Mutating a nanobody against an alpha-D-phosphohexomutase C-terminal domain

The target is an alpha-D-phosphohexomutase C-terminal domain-containing protein from Phycisphaerae, and the binder is a 118-residue nanobody. All structures and effects on binding here are computed, not measured. Residues are numbered sequentially along each chain, not by an antibody scheme.

Target: MIEPLRKYAQSGEINFECEDIEETFEALKATYPDADMMEMDGLSLDTGRWWANIRASNTEPLLRLNVETFSPDELETALKELGPLLGRRVAH

Starting nanobody: QVQLVESGGGLVQAGGSLRLSCVVSGSISKFYVMGWYRQAPGKQRELVAAISSGDYTYYVDSVKGRFTISKDNAKKTVYLQMNSLKPEDTADYFCNLENRMYADLDVWGQGTQVTVSS

Structure prediction before any mutation:
Amino acid sequence: MIEPLRKYAQSGEINFECEDIEETFEALKATYPDADMMEMDGLSLDTGRWWANIRASNTEPLLRLNVETFSPDELETALKELGPLLGRRVAH
Amino acid sequence: QVQLVESGGGLVQAGGSLRLSCVVSGSISKFYVMGWYRQAPGKQRELVAAISSGDYTYYVDSVKGRFTISKDNAKKTVYLQMNSLKPEDTADYFCNLENRMYADLDVWGQGTQVTVSS
């Protein structure tokens, strides 16, 4: 049984090794000073071009990224932009 | 809890215009996306246009330049202005709300029919 198509392009949860979570969050805020932000569950940023939530793991030195864009091409671009800011991507 | 009600559909001649409205009731998060989708008989539901809480807009190629999505935050309403309508725009049009904070809220309206005659 097939449901209606996906509405938007979503990365799913992507994990990054991160040595300094607080420093990384401050760098993200400095990099996107005009983004709408919320720090309720990690750091959420909305640049219009993409929306992202970045959460620290409670038990591991990991950041967990979720990104949403309107199209797959925009998602690829957003991941290339955000990945270097978060650390080394790891499998999970 | 959150409900969406579409209105403004109807029968219109090709080249005409319609404005669809989607009224939101209930509480929504600060970060959201609202979109207009359409479904013609025998076809899958497809995105037409979307607008984020921050007013970023997106249109599929087939409607660019003809349709405009907008919102009125005070009325909790999203609009789709449809100009230069074509018979292939005939479909049931649905409003959708997705909560961007935790992708756990995904609400649809019941739809409003648009019929474009030649």

In CDR1, the nanobody's F31 rests on target D36, M37 and S44, and V33 on target Y8 and F70. CDR2 gathers A50, Y56 and Y58 around the same F70. In CDR3, E98 and D106 form salt bridges with target K7, and R100 with target D46 and E68. Framework Y37 and L47 meet target K7 and Y8, respectively. Each step mutates the running best, initially this design.

Step 1. Mutant Y56R with R100D; predicted target binding is greatly diminished. No reliable pose emerges. Y56 had covered target G48, R49 and F70, and R100 had paired with target D46 and E68. Both substitutions could place like charges together, so either may be responsible.

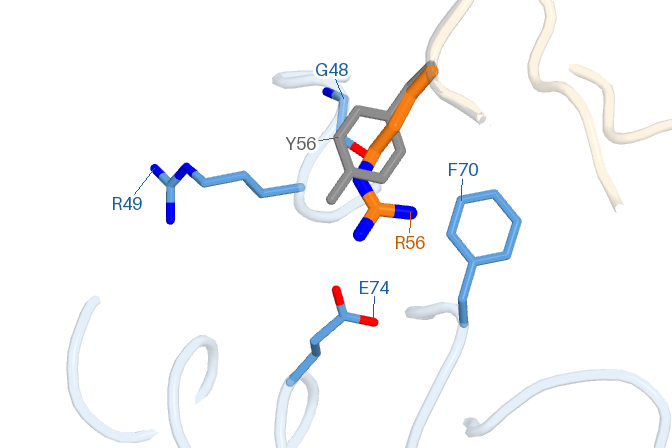
Y56R overlaid on the earlier pose near target G48, R49, F70 and E74, with the old side chain gray, the new one orange and target residues blue. In every panel, a dashed line is a polar contact in that particular model; a bond that most other predictions lack is treated as absent in the text.

Step 2. A50M with G54E appears neutral in the prediction. In CDR2, M50 keeps alanine's contact with target F70 and also reaches K7, while E54 meets target G48 where glycine had no steady partner. The pose shifts, trading some contacts for others, and the starting design stays.

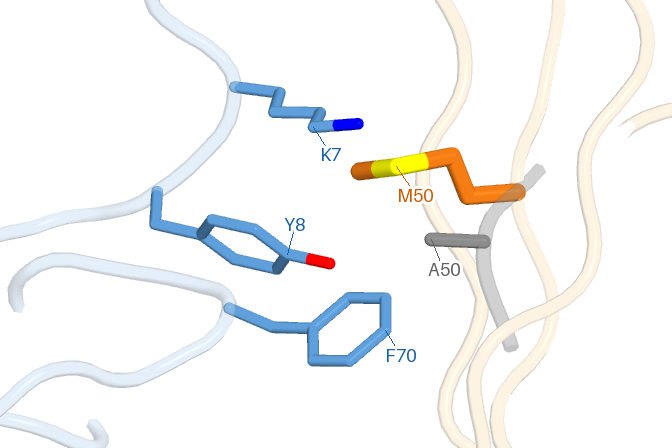
A50M with target K7, Y8 and F70.

Step 3. Predicted affinity after Y58A and Y102F stands below that of the running best. The variant cannot be placed with confidence. Alanine removes a ring that lay against target F70, whereas CDR3's Y102 only grazed target D41. Position 58 is the likelier cause, though the pair cannot be separated.

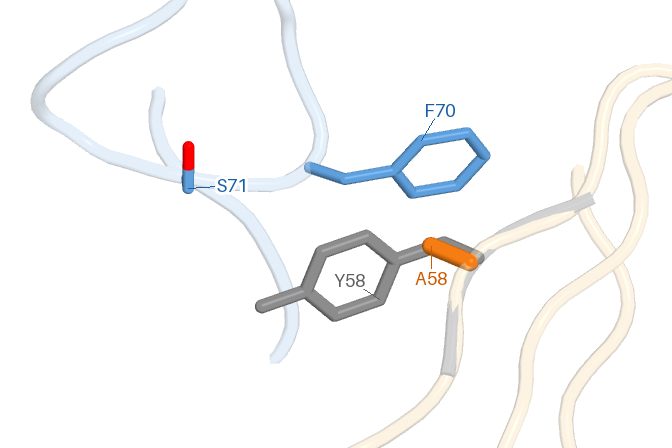
Y58A overlaid on the earlier pose, with target F70 and S71.

Step 4. Y58F with A103Y makes modelled binding no different. F58 stays against target F70 and adds S71 and E74, suggesting the hydroxyl is dispensable. In CDR3, Y103 hydrogen-bonds to target E68 where alanine had no lasting contact, but the binder's M101 leaves target M38. Neither mutation is kept.

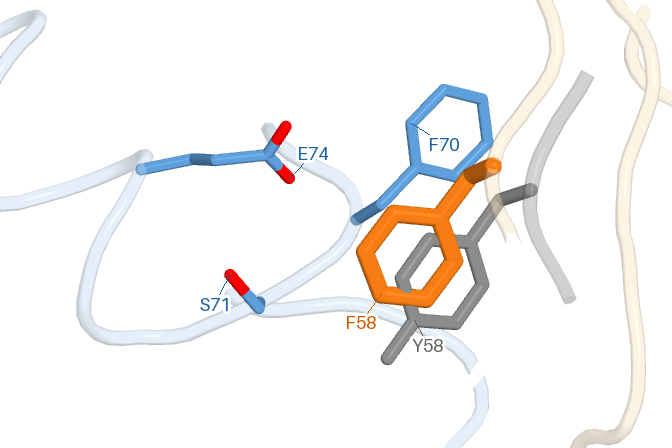
Y58F with target F70, S71 and E74.

Step 5. Mutant Y58D with R100Q; predicted binding is preserved. Q100 still touches target W51 and hydrogen-bonds to E68 in place of the salt bridges, while D58 moves from target F70 to L5. The pose is different, so this says little about tolerance in the original arrangement. The running best is unchanged.

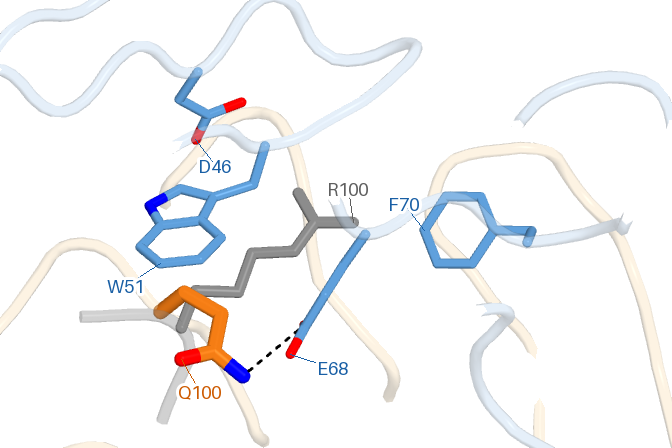
R100Q with target D46, W51, E68 and F70.

Step 6. Y56N with E98F appears to compromise predicted binding. N56 keeps target F70 and hydrogen-bonds to the R49 backbone, but loses G48. F98 touches target R6 instead of K7 and Y8. The salt bridges from both E98 and D106 to target K7 disappear, which plausibly outweighs removing E98's charge from beside target E68.

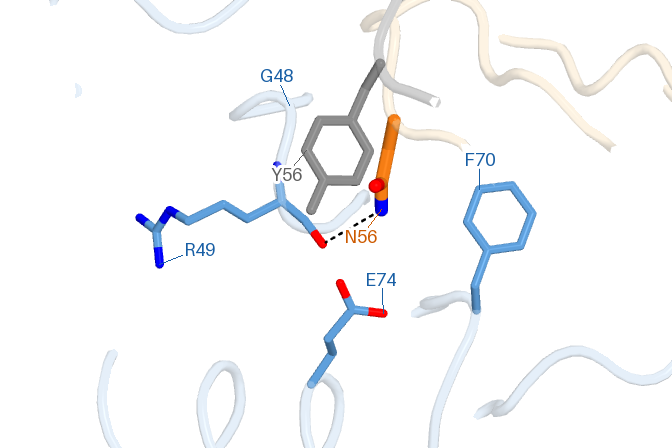
Y56N with target G48, R49, F70 and E74.

Step 7. Predicted affinity after K30R and G54K stands above that of the running best. In CDR1, R30 hydrogen-bonds to the backbone of target M37, which lysine only brushed. K54 goes from glycine's lack of contact to lying along target D46, T47 and G48, with a salt bridge to D36 and a hydrogen bond to the D34 backbone. A long, positive side chain seems suited to this acidic patch, although the credit is shared. Both mutations are carried forward.

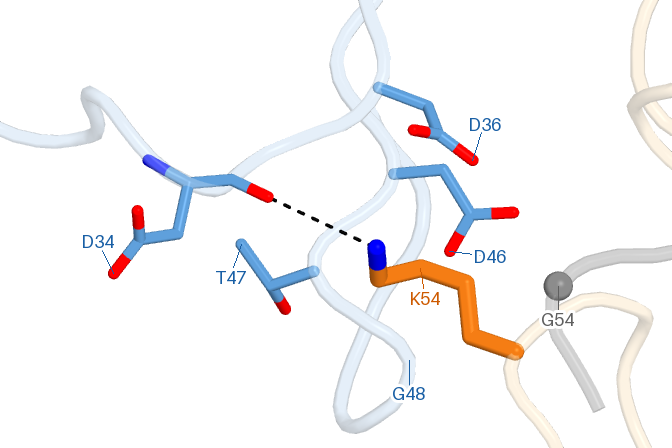
G54K with target D34, D36, D46, T47 and G48.

Step 8. M101L makes modelled binding no different. The shorter, branched leucine keeps target M38 but gives up S44 and W51, so those contacts seem to add little from this CDR3 position. M101 stays.

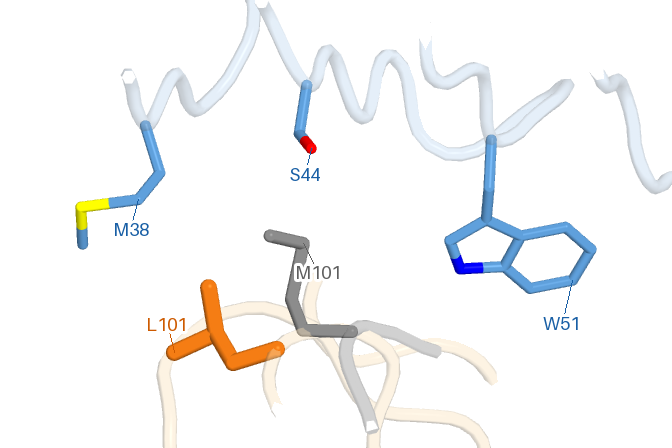
M101L with target M38, S44 and W51.

Step 9. Mutant S52Y with Y58S; predicted binding is sharply diminished. There is no dependable pose. In CDR2, S52 sat just at the edge of target G48 and F70, where a tyrosine may not fit. S58 also removes the ring that touched target F70 and S71, so crowding and lost contact are both possible.

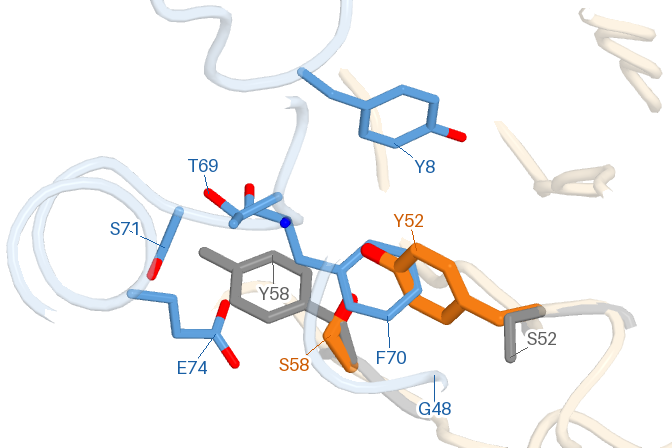
S52Y and Y58S overlaid on the earlier pose, with target Y8, G48, F70 and S71.

Step 10. N96K with Y102L appears neutral in the prediction. In CDR3, position 96 trades contact with target K7 for a glancing one with R6, and position 102 leaves target M40. The binder's Y37 loses its hydrogen bond to target Y8 while E98 gains one, perhaps compensating. Neither mutation is kept.

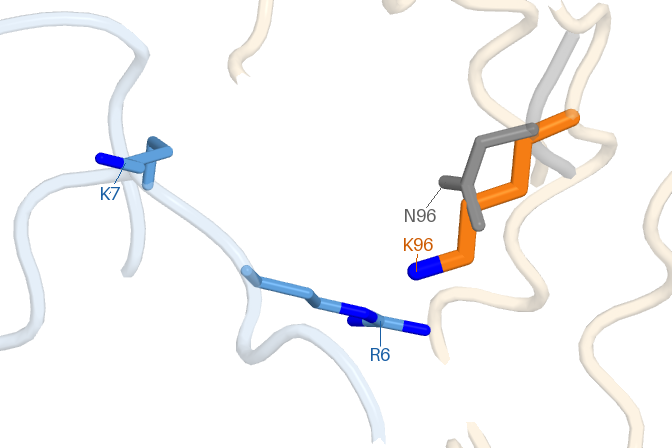
N96K with target R6 and K7.

Step 11. Predicted affinity after R30K and N99R stands above that of the running best. The restored K30 lies against target D36 instead of bonding to the M37 backbone, and the binder's F31 gains target L45. CDR3 position 99 has no steady partner before or after, so the contacts do not clearly explain the gain. Extra positive charge near an acidic surface may help. Both mutations are carried forward.

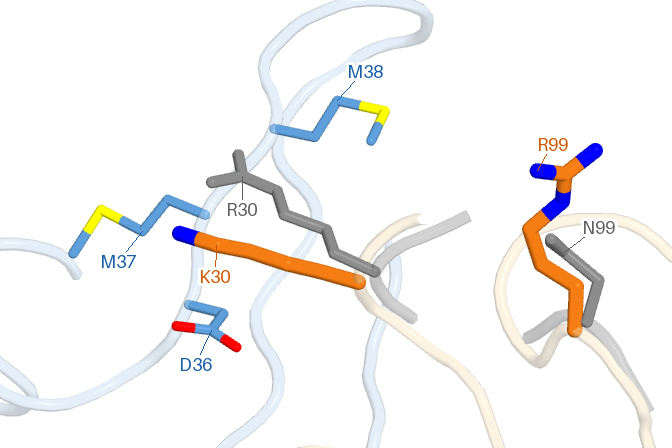
R30K and N99R with target D36, M37 and M38.

Step 12. Y102S makes modelled binding no different. Tyrosine only skimmed target M40 and serine makes no stable contact, so the ring seems to contribute little in this design. Y102 stays.

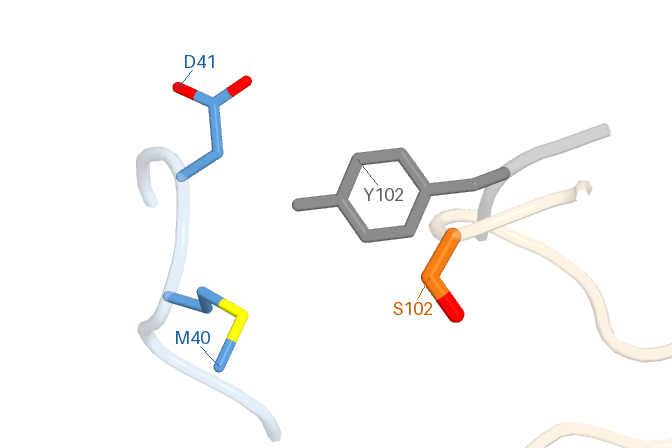
Y102S with target M40 and D41.

Step 13. Mutant K54R with R100T; predicted binding is greatly diminished. R54 keeps the target's D34 backbone and G48 but loses D46, T47 and the D36 salt bridge, despite retaining the charge. T100 loses target W51 and the E68 salt bridge. Two charge pairs go together, and neither mutation can be singled out.

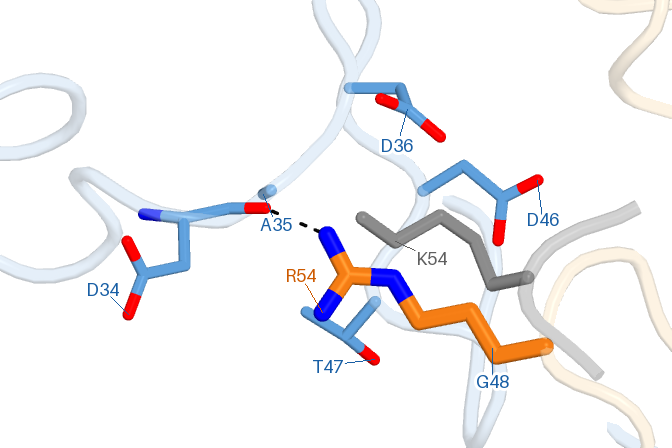
K54R with target D34, D36, D46, T47 and G48.

Step 14. K54Y appears to compromise predicted binding severely. No credible pose is found. This lone mutation shows that position 54 matters: a bulky, neutral ring probably cannot fit where lysine threads between target D36 and G48, nor replace its charge.

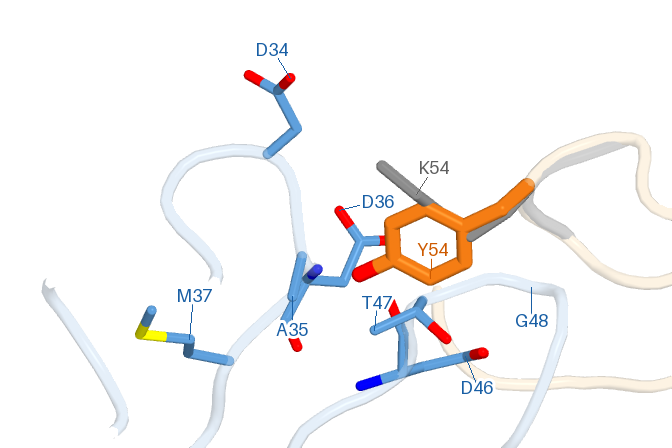
K54Y overlaid on the earlier pose, with target D34, D36, D46, T47 and G48.

Step 15. Predicted affinity after K54H and M101F stands far below that of the running best. H54 still touches target D36, D46, T47 and G48, but lacks the salt bridge and the D34 backbone bond. F101 keeps target W51 and adds A52 and N53. Mere contact seems a poor substitute for lysine's polar interactions, though F101 may also cost something.

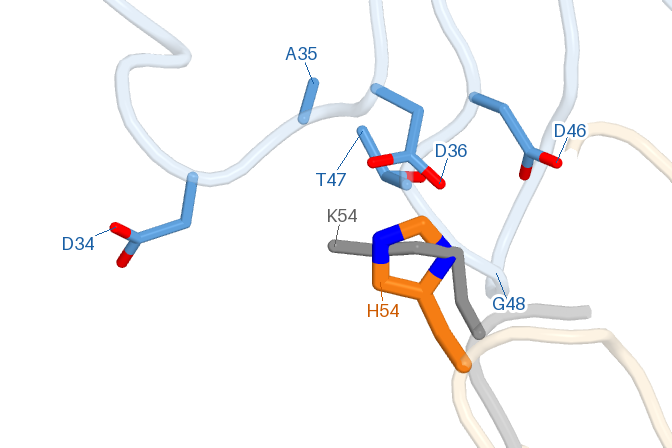
K54H with target D34, D36, D46, T47 and G48.

Step 16. R100N makes modelled binding weaker. Asparagine touches target E68 without the salt bridge and no longer reaches W51, while the binder's K54 eases away from target D36. In this pose, arginine's length and charge both seem useful. The running best stays.

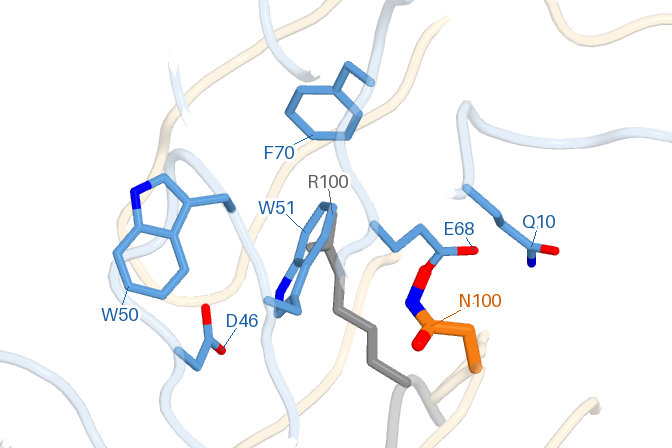
R100N with target D46, W51 and E68.

Step 17. Mutant Y58K; predicted binding is enhanced. Tyrosine lay against target F70 and S71. Lysine keeps the F70 contact and hydrogen-bonds to the backbones of target R6, K7 and F70, its amine presumably meeting carbonyl oxygens that the ring left unused. The binder's Y37 and L47 engage target K7 and S52 settles against target F70, although K54 loosens from target D36. The mutation is kept.

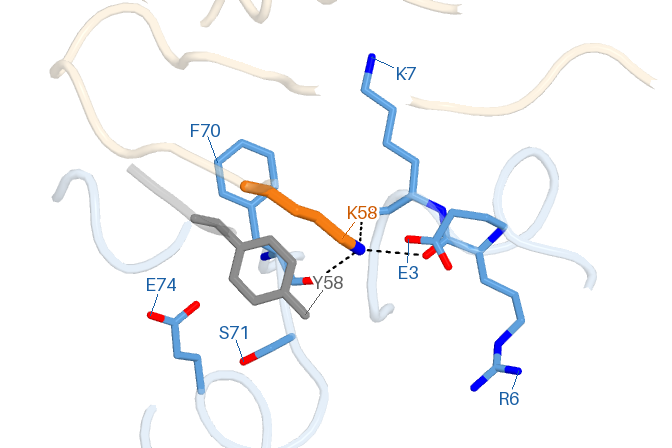
Y58K with target R6, K7, F70 and S71.

The step 17 design is the overall best, with a confidently modelled interface and predicted binding far better than the start. It carries G54K, Y58K and N99R, with position 30 back at lysine.

Final nanobody: QVQLVESGGGLVQAGGSLRLSCVVSGSISKFYVMGWYRQAPGKQRELVAAISSKDYTKYVDSVKGRFTISKDNAKKTVYLQMNSLKPEDTADYFCNLERRMYADLDVWGQGTQVTVSS

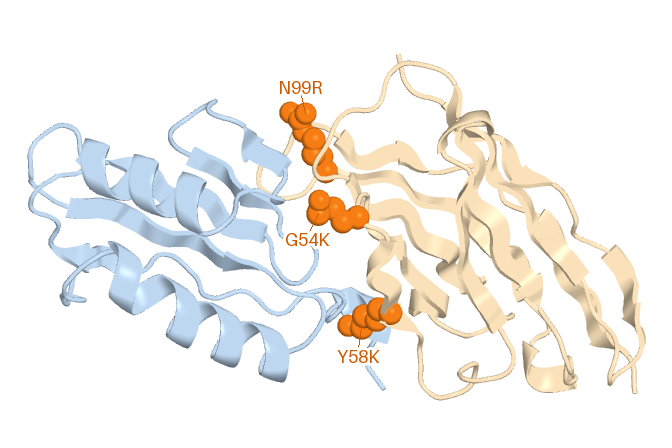
The final complex, with the target pale blue, the binder pale orange and side chains that differ from the start as orange spheres.

For this target, the predictions favor long, positive side chains at three binder positions: lysine at 54 along target D34, D46, T47 and G48; lysine at 58 reaching the R6, K7 and F70 backbones; and arginine at 100 against W51 and E68. Arginine at 99 accompanies a gain, for uncertain reasons. The binder's F31 lies across the target's strands, Y56 covers target G48, R49 and F70, and E98 pairs with target K7. These look worth keeping, though none was tested alone. Binder positions 101 and 102 are more forgiving, accepting leucine and serine respectively. The predictions disfavor rings at 54 and short side chains at 100 and, on evidence from paired mutations only, bulk at 52 and alanine or serine at 58.